Nanobody substitutions against a bacterial transposase IS200-like domain

A tyrosine on a β-strand is the landmark of this site on the target, a bacterial transposase IS200-like domain-containing protein. Around the strand lie helices bearing charged and hydrophobic side chains, and a loop near the N-terminus. The binder is a 123-residue nanobody. All structures and outcomes here come from computation, so a gain or loss is a prediction and not a measured affinity.

Target sequence: MSRPLRLEFPESLHHVSSRGNARQDIFRDDTDRELFVALLGTCVKRFDWTVTAYVLMSNHVHLVIQLTSETLSRGMKWLNGKYAQAFNRRHRRGGHLFQGRPDMRLVTSCSIR

Starting nanobody: QVQLVESGGGLVQAGGSLRLSCTASGRTSGIYVMAWFRQAPGKERDRVSAIKWSGRRTWYHDSVKGRFTISRDNAKNTVYLQMNSLKPEDTAVYYCAANGLFFGEVGIAKYYWGQGTQVTVSS

The two are predicted to dock like this:
């Protein structure tokens, strides 16, 4: 019997999704996606996250993140804020890129409990 | 693209100590979690310890808690496993592993593996 290769920390696993305002594209090309992933990596270092998976669709993003739950809202605010600023600058756009707060759902609690 | 090289294995008497090192090279900018696994003869590969980017969040298998300590030096892209109070049951090939974040429209955390280093604890 094989064991999962996922590394177990005493932390919660969350599904997070962000969507473009009025279903607008938040990724227009792969340069935008590369920027988002680079900022995600910086966010991981700042908040000590583990990213298990992500999906970068044209008008929304899904993340599966293992973290201490108190860092989730702060980290997502930082990430989406930095990306929105860069996206708007790159595409000479103003206004809010994302529709409201990210949707954040607990998937599992700490593996010890 | 990511290469992991372990060192520090060997033969040691029960009660002794060893320090394993593992250095990542190549496309290391996307690697954040590093870990040690071990595989004894006839057994499945099992988790030993893991460490997050900050070095403050760690995990240990119950069989090694209090005896093994994981640490990392991010400037050197290196993870260490200090193994104290070694027992014959600790005899195994020890593998370094790294889990990271890489570009794509869909990303799933990938594991990179070293070739392993033998640790043999004699009674």
């Amino acid at each position: 019997m094989s064991r999962p290769l996922r590394l177990e920390f005493p932390e919660s696993l969350h599904h997070v999704s962000s969507r473009g305002n009025a279903r607008q594209d938040i990724f227009r090309d792969d340069t935008d996606r590369e920027l988002f992933v680079a900022l995600l990596g910086t966010c991981v270092k700042r908040f000590d996250w583990t990213v298990t998976a992500y999906v970068l669709m044209s008008n929304h993003v899904h993340l599966v993140i293992q973290l201490t739950s108190e860092t989730l809202s702060r980290g997502m605010k930082w990430l989406n804020g930095k990306y929105a600023q860069a996206f708007n600058r790159r595409h000479r756009r103003g206004g809010h890129l994302f529709q409201g707060r990210p949707d954040m759902r607990l998937v599992t609690s700490c593996s010890i409990r | 693209q990511v290469q992991l090289v372990e060192s520090g294995g060997g033969l040691v008497q029960a009660g002794g100590s060893l320090r394993l090192s593992c250095t990542a090279s190549g496309r290391t900018s996307g690697i954040y979690v590093m870990a040690w696994f071990r595989q004894a003869p006839g057994k499945e590969r099992d988790r030993v310890s893991a460490i997050k980017w900050s070095g403050r969040r760690t995990w240990y298998h119950d069989s090694v808690k209090g005896r093994f300590t994981i640490s990392r030096d991010n400037a050197k892209n290196t993870v260490y496993l200090q193994m104290n109070s070694l027992k014959p049951e600790d005899t195994a090939v020890y593998y370094c592993a790294a889990n990271g974040l890489f570009f794509g429209e869909v990303g799933i955390a990938k594991y990179y593996w070293g070739q392993g280093t033998q640790v043999t604890v004699s009674s």

Numbering runs sequentially along each chain and follows no antibody scheme. At the start, the binder's CDR3 runs along target residues Thr52 to Leu56, including the landmark Tyr54. CDR2 meets target Glu11 and Asp48, and CDR1 reaches the helix carrying target Val44. Substitutions are always in the binder, and each step is compared with the parent sequence, the best design up to that point.

Step 1. W53Y+E105R+V106G changes CDR2 and CDR3. Binder Trp53 rests on target Lys45, Val106 touches target Val55, and Glu105 forms a salt bridge with target Arg33 while lying near the like-charged Asp30. The result is a predicted gain, and this becomes the parent sequence. Tyr53 keeps the tryptophan's contacts, while Gly106 hardly reaches the target. Arg105 now pairs with Asp30, sits against Arg33 despite their shared charge, and retains the backbone hydrogen bond to target Leu56. The changed charge pairing may help, but the three substitutions arrive together.

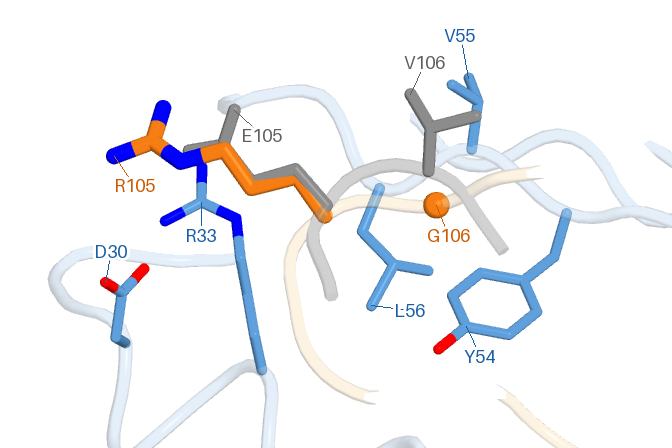
E105R+V106G near target Asp30, Arg33, Val55 and Leu56, with old side chains in gray, new ones in orange and target residues in blue. Each close-up shows one of several predicted models, with close polar atoms joined by dashes; the text follows the consensus of the predictions, so the two can differ.

Step 2. In Y53W+G107L+A109H, binder Tyr53 starts against target Lys45, while Gly107 and Ala109 of CDR3 pair backbone to backbone with target Tyr54 and Thr52. The modelled interaction gets much weaker, and the parent stays. The variant cannot be placed reliably on the target, so its contacts are unknown. Bulky side chains may crowd the strand pairing, though no single substitution can be blamed.

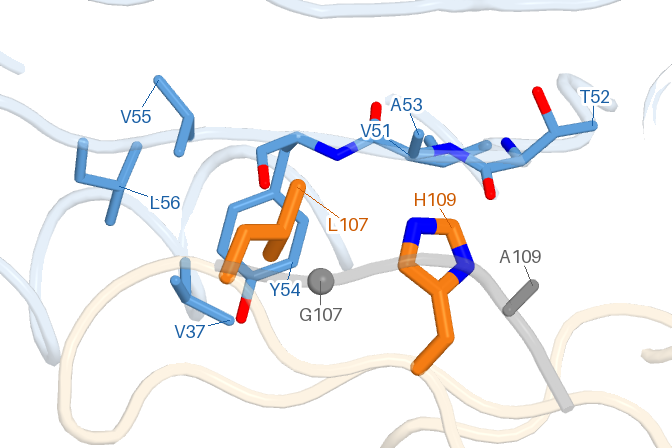
G107L+A109H laid onto the parent's pose, beside the target strand from Val51 to Leu56.

Step 3. G106V restores valine where the binder's glycine only grazes target Tyr54 and Val55. Predicted binding is about the same, so the parent is kept. Val106 regains its contact with Val55 to no evident benefit, which suggests that V106G did not drive the gain in step 1.

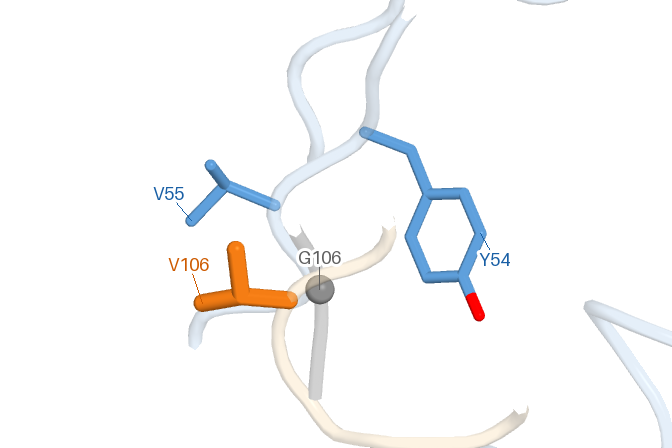
G106V beside target Tyr54 and Val55.

Step 4. Y32Q replaces a CDR1 tyrosine that lies against Gly41, Val44 and Lys45 on a target helix. The substitution is predicted to strengthen binding and is carried forward. Gln32 still touches Val44, but also reaches target Thr50 and Val51 and forms a hydrogen bond to the Val51 backbone. Its slim, flexible side chain probably delivers an amide to a backbone group that the tyrosine did not engage.

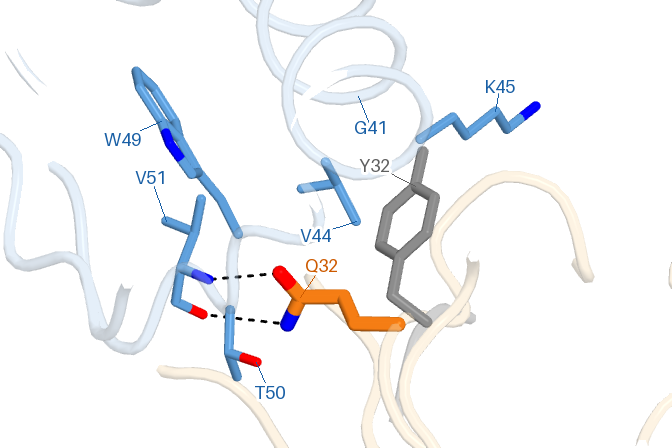
Y32Q among target Gly41, Val44, Lys45, Thr50 and Val51.

Step 5. Y53W+G106S alters binder Tyr53, which contacts target Lys45 and bonds through its backbone to Asp48, along with the nearly contact-free Gly106. The prediction is essentially unchanged, and neither is kept. Trp53 stays on Lys45 without the backbone bond, and Ser106 touches target Val55. Either aromatic ring seems able to cover the lysine's aliphatic stem.

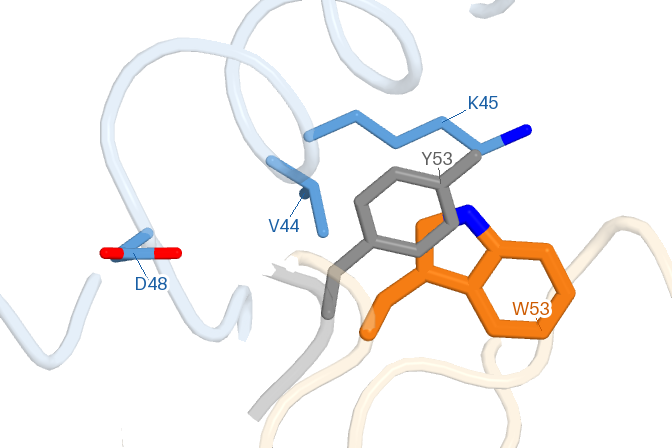
Y53W near target Val44, Lys45 and Asp48.

Step 6. K52I+Y53K+R105V reaches both ends of the interface. Binder Lys52 has a salt bridge to target Glu11 and hydrogen bonds to Thr50 and the Asp48 backbone. Tyr53 covers target Lys45, and Arg105 engages target Asp30 and Leu56. A large predicted loss follows, and the parent stands. Ile52 touches target Phe9 and Asp48 but cannot make the lysine's polar bonds. Lys53, now sharing the charge of Lys45, finds no stable partner, and Val105 loses both the salt bridge and the backbone bond. Any of these changes could contribute.

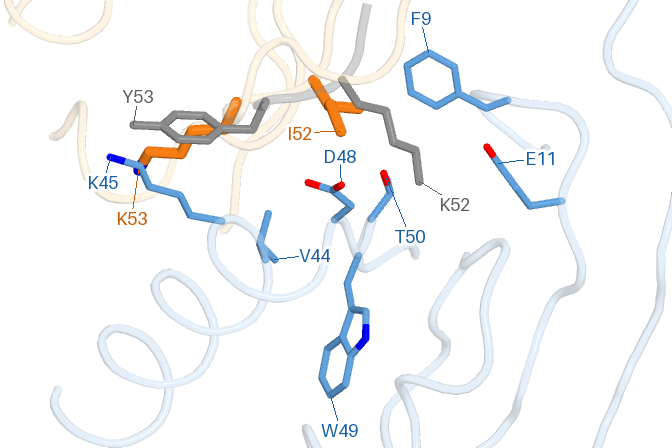
K52I+Y53K near target Phe9, Glu11, Lys45, Asp48 and Thr50.

Step 7. G106I+I108D changes two CDR3 residues that only skim the target strand, Gly106 near Val55 and Ile108 near Thr52 and Ala53. The modelled interaction holds level, leaving the parent in place. Ile106 contacts Val55, and Asp108 remains as peripheral as the isoleucine, which may be why a charge is tolerated there.

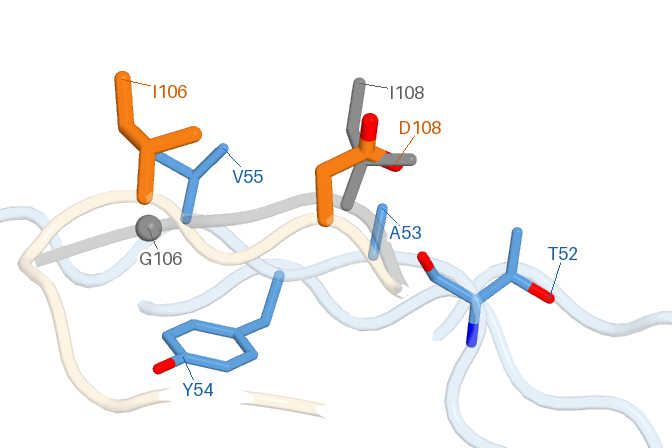
G106I+I108D along target Thr52, Ala53, Tyr54 and Val55.

Step 8. V33A+T58L+G107A spans all three CDRs. Binder Val33 touches target Phe9 and Thr50, Thr58 is at the fringe of Phe9, and Gly107 pairs with the target Tyr54 backbone. There is no clear predicted change, and the parent continues. Ala33 loses the valine's contacts and Leu58 remains marginal. Ala107 preserves the backbone bond and adds contact with Tyr54, so glycine does not appear essential to the pairing.

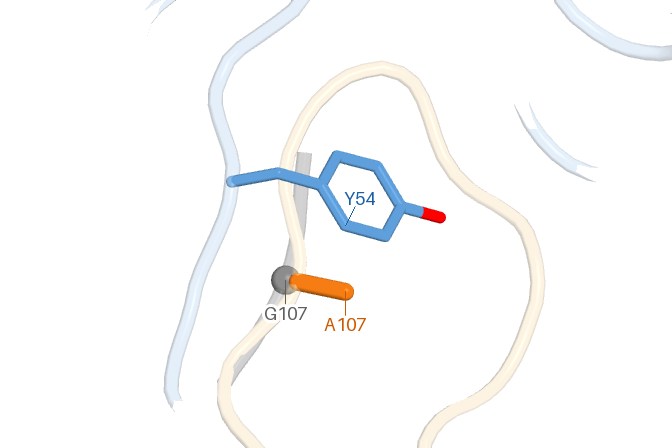
G107A beside target Tyr54.

Step 9. F103L+G106S+Y111D lies wholly in CDR3. Phe103 and Gly106 make only glancing contact near target Tyr54, while Tyr111 rests on target Leu5. Predicted binding stays about even, and the variant is set aside. Leu103 meets target Val37 and Ser106 meets Val55. Asp111 largely lets go of Leu5, but binder Ala35 and Phe37 now touch that leucine and may compensate.

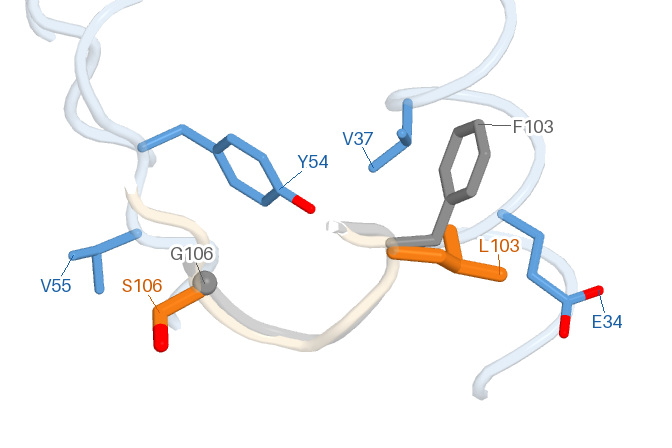
F103L+G106S near target Glu34, Val37, Tyr54 and Val55.

Step 10. Y53W+F103R+G106H replaces the binder tyrosine on target Lys45 and two residues loosely placed near the target strand, Phe103 and Gly106. The prediction shows neither gain nor loss, so the parent remains. Trp53 keeps Lys45, Arg103 only brushes target Tyr54, and His106 contacts target Val55. Binder Arg56 gains a salt bridge to target Asp48 as Ser54 loses its backbone bond there, possibly an even trade.

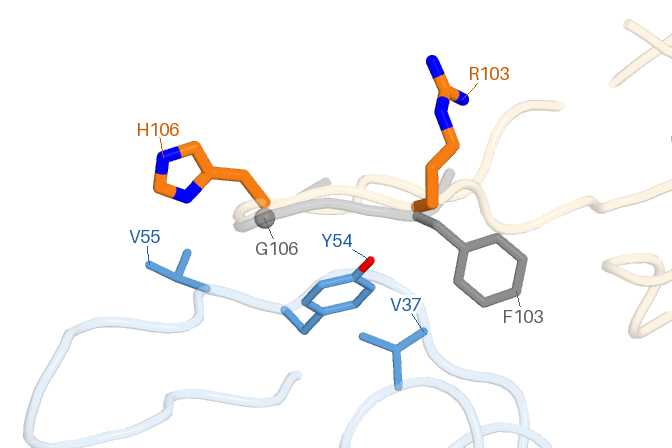
F103R+G106H near target Val37, Tyr54 and Val55.

Step 11. Y53W comes alone, at the CDR2 position that contacts target Lys45 and the backbone-bonded partner Asp48. The modelled interaction is about as strong as before, and tyrosine stays. Trp53 covers Lys45, although binder positions 53 and 54 lose their backbone bonds to Asp48. With the two rings roughly interchangeable here, E105R becomes the likeliest source of the gain in step 1, though it is not tested alone.

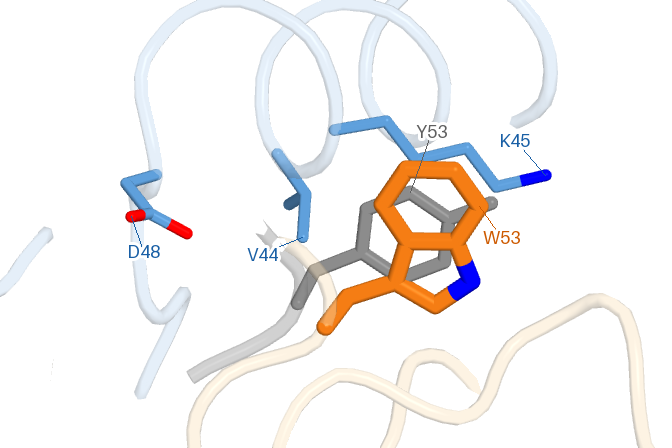
Y53W with target Val44, Lys45 and Asp48.

Step 12. I51F+Y111M changes binder Ile51, a CDR2 residue that scarcely reaches target Phe9, and Tyr111, which lies on target Leu5. The pair is predicted to weaken binding greatly and is dropped. Met111 still touches Leu5, and Phe51 has no lasting target contact. Nearby, binder Lys52 loses its close packing with target Glu11 and Asp48, and Val33 leaves target Thr50. Position 51 usually faces a nanobody's core, so the larger ring may disturb CDR2. The tolerance of aspartate at 111 in step 9 fits that reading without proving it.

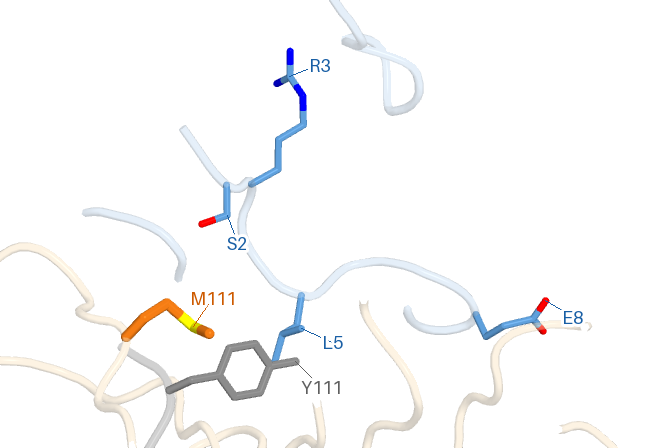
Y111M near target Ser2, Arg3, Leu5 and Glu8.

Step 13. Q32H replaces the binder glutamine that touches target Val44, Thr50 and Val51 and bonds to the Val51 backbone. This gives a predicted loss, and glutamine is retained. His32 touches the same residues but lacks the hydrogen bond. Since tyrosine also lacks it and also fares worse, the bond is the likely advantage of glutamine.

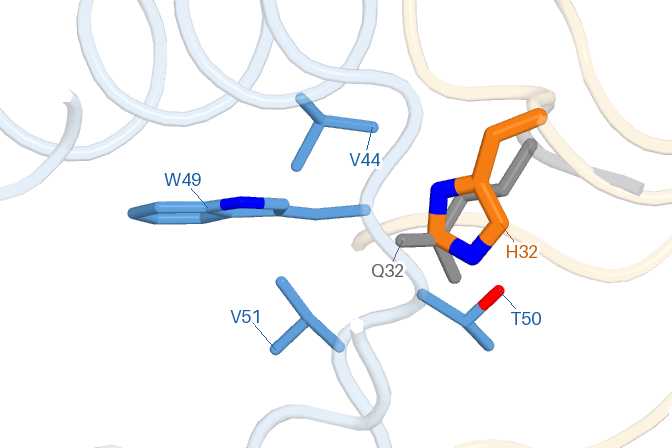
Q32H among target Val44, Trp49, Thr50 and Val51.

Step 14. L101R+F103A+G107D alters three CDR3 residues around target Tyr54. Leu101 lies against it and target Val51, Phe103 grazes it, and Gly107 pairs with its backbone. Predicted binding is little changed, and the parent carries on. Arg101 keeps only Val51, Ala103 stays marginal, and Asp107 holds the backbone bond. The main chain may matter more here than these side chains. Aspartate's acceptance at 107 also shows that step 2 cannot be explained simply by the removal of glycine.

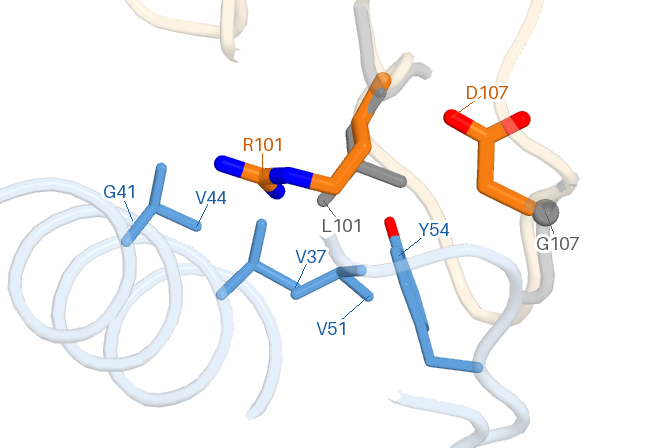
L101R+G107D near target Val37, Val44, Val51 and Tyr54.

Step 15. G100V+G106V replaces two CDR3 glycines, the first without a stable target contact and the second just brushing target Tyr54 and Val55. The modelled interaction gets stronger, making this the new parent sequence. Val106 contacts Val55, but Val100 finds no steady partner, and binder Tyr53 and Phe102 lose backbone bonds to target Asp48 and Tyr54, respectively. The contacts do not explain the gain. G106V alone was neutral on an earlier parent, so Val100 may help by restricting the loop's shape, alone or together with Val106.

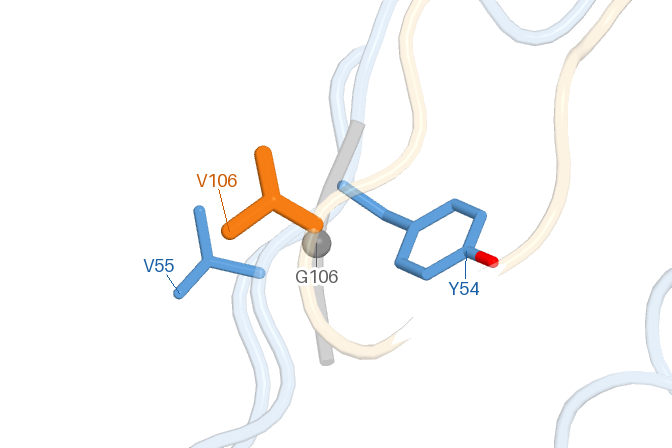
G106V next to target Tyr54 and Val55.

Step 16. F103W+Y111F exchanges two CDR3 aromatics, Phe103 on target Val37 and Tyr111 on target Leu5. The predicted outcome is a draw, so the parent is unchanged. Trp103 extends its contact to target Tyr54 without evident benefit. Phe111 keeps Leu5, suggesting that the tyrosine's hydroxyl adds little.

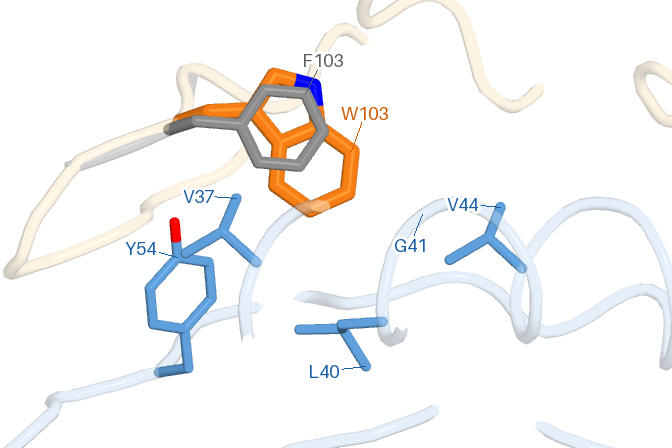
F103W near target Val37, Leu40, Val44 and Tyr54.

Step 17. R57N+V106M changes binder Arg57, which leans on target Asp48 from CDR2, and Val106, which touches target Val55. Binding is predicted to stay much the same, and neither is adopted. Asn57 forms a hydrogen bond to Asp48 and touches target Phe9, while Met106 keeps Val55. A neutral polar group seems to serve about as well as arginine here.

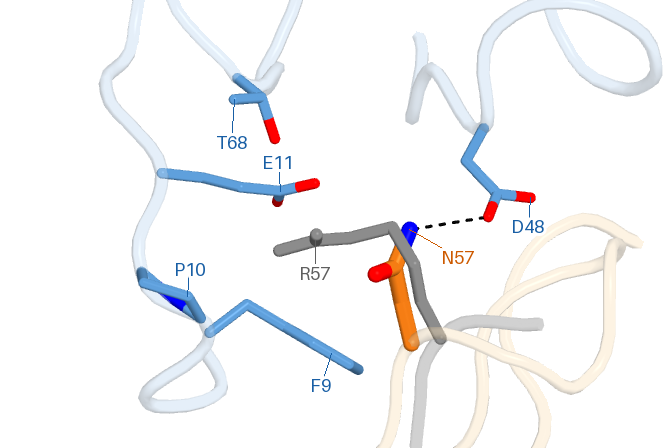
R57N near target Phe9, Glu11 and Asp48.

Step 18. Y53W+F103L replaces the binder rings resting on target Lys45 and Val37. The modelled interaction shows no real shift, and the parent is retained. Leu103 touches target Val37 and Tyr54, while Trp53 loses steady contact. Binder Arg56 forms a salt bridge with target Asp48 and bonds to the backbone of target Lys45 and Arg46, perhaps making up the difference.

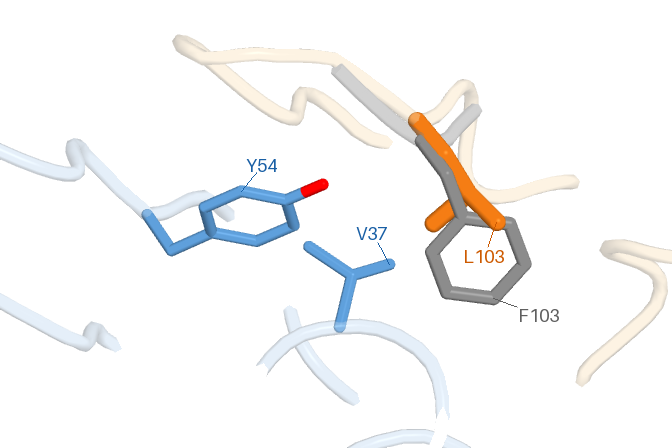
F103L beside target Val37 and Tyr54.

The best design is the one from step 15. It differs from the start by Y32Q+W53Y+G100V+E105R, with position 106 back at valine. Its interface is modelled with confidence, and it shows a large predicted gain over the starting nanobody.

Final nanobody: QVQLVESGGGLVQAGGSLRLSCTASGRTSGIQVMAWFRQAPGKERDRVSAIKYSGRRTWYHDSVKGRFTISRDNAKNTVYLQMNSLKPEDTAVYYCAANVLFFGRVGIAKYYWGQGTQVTVSS

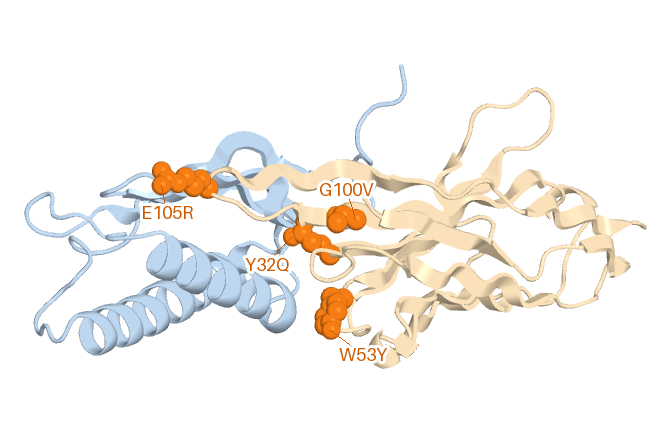
The whole final complex, with the target in pale blue, the binder in pale orange and the side chains that differ from the start as orange spheres.

Against this target, the predictions favor a CDR3 that pairs with the strand, with the backbones of binder residues 105, 107 and 109 meeting target Leu56, Tyr54 and Thr52. They favor glutamine at binder position 32 for its reach to the target Val51 backbone, and this is the best isolated preference. Arginine at 105, facing target Asp30, and valine at 100 belong to improved designs, although neither is tested alone. Lys52 is worth keeping for its polar bonds to target Glu11, Asp48 and Thr50, as is a tyrosine or tryptophan at 53 near target Lys45. Binder Arg47, Ser54 and Trp59 also contribute contacts around target Glu8, Phe9 and Asp48, but are never varied.

Binder positions 103 and 106 accept many side chains, and added contact there brings no clear predicted gain by itself. The predictions disfavor tyrosine or histidine at 32. They also warn against three changes seen only in combinations: bulky residues at both 107 and 109, phenylalanine at 51, and removing Lys52 together with the ring at 53 and Arg105.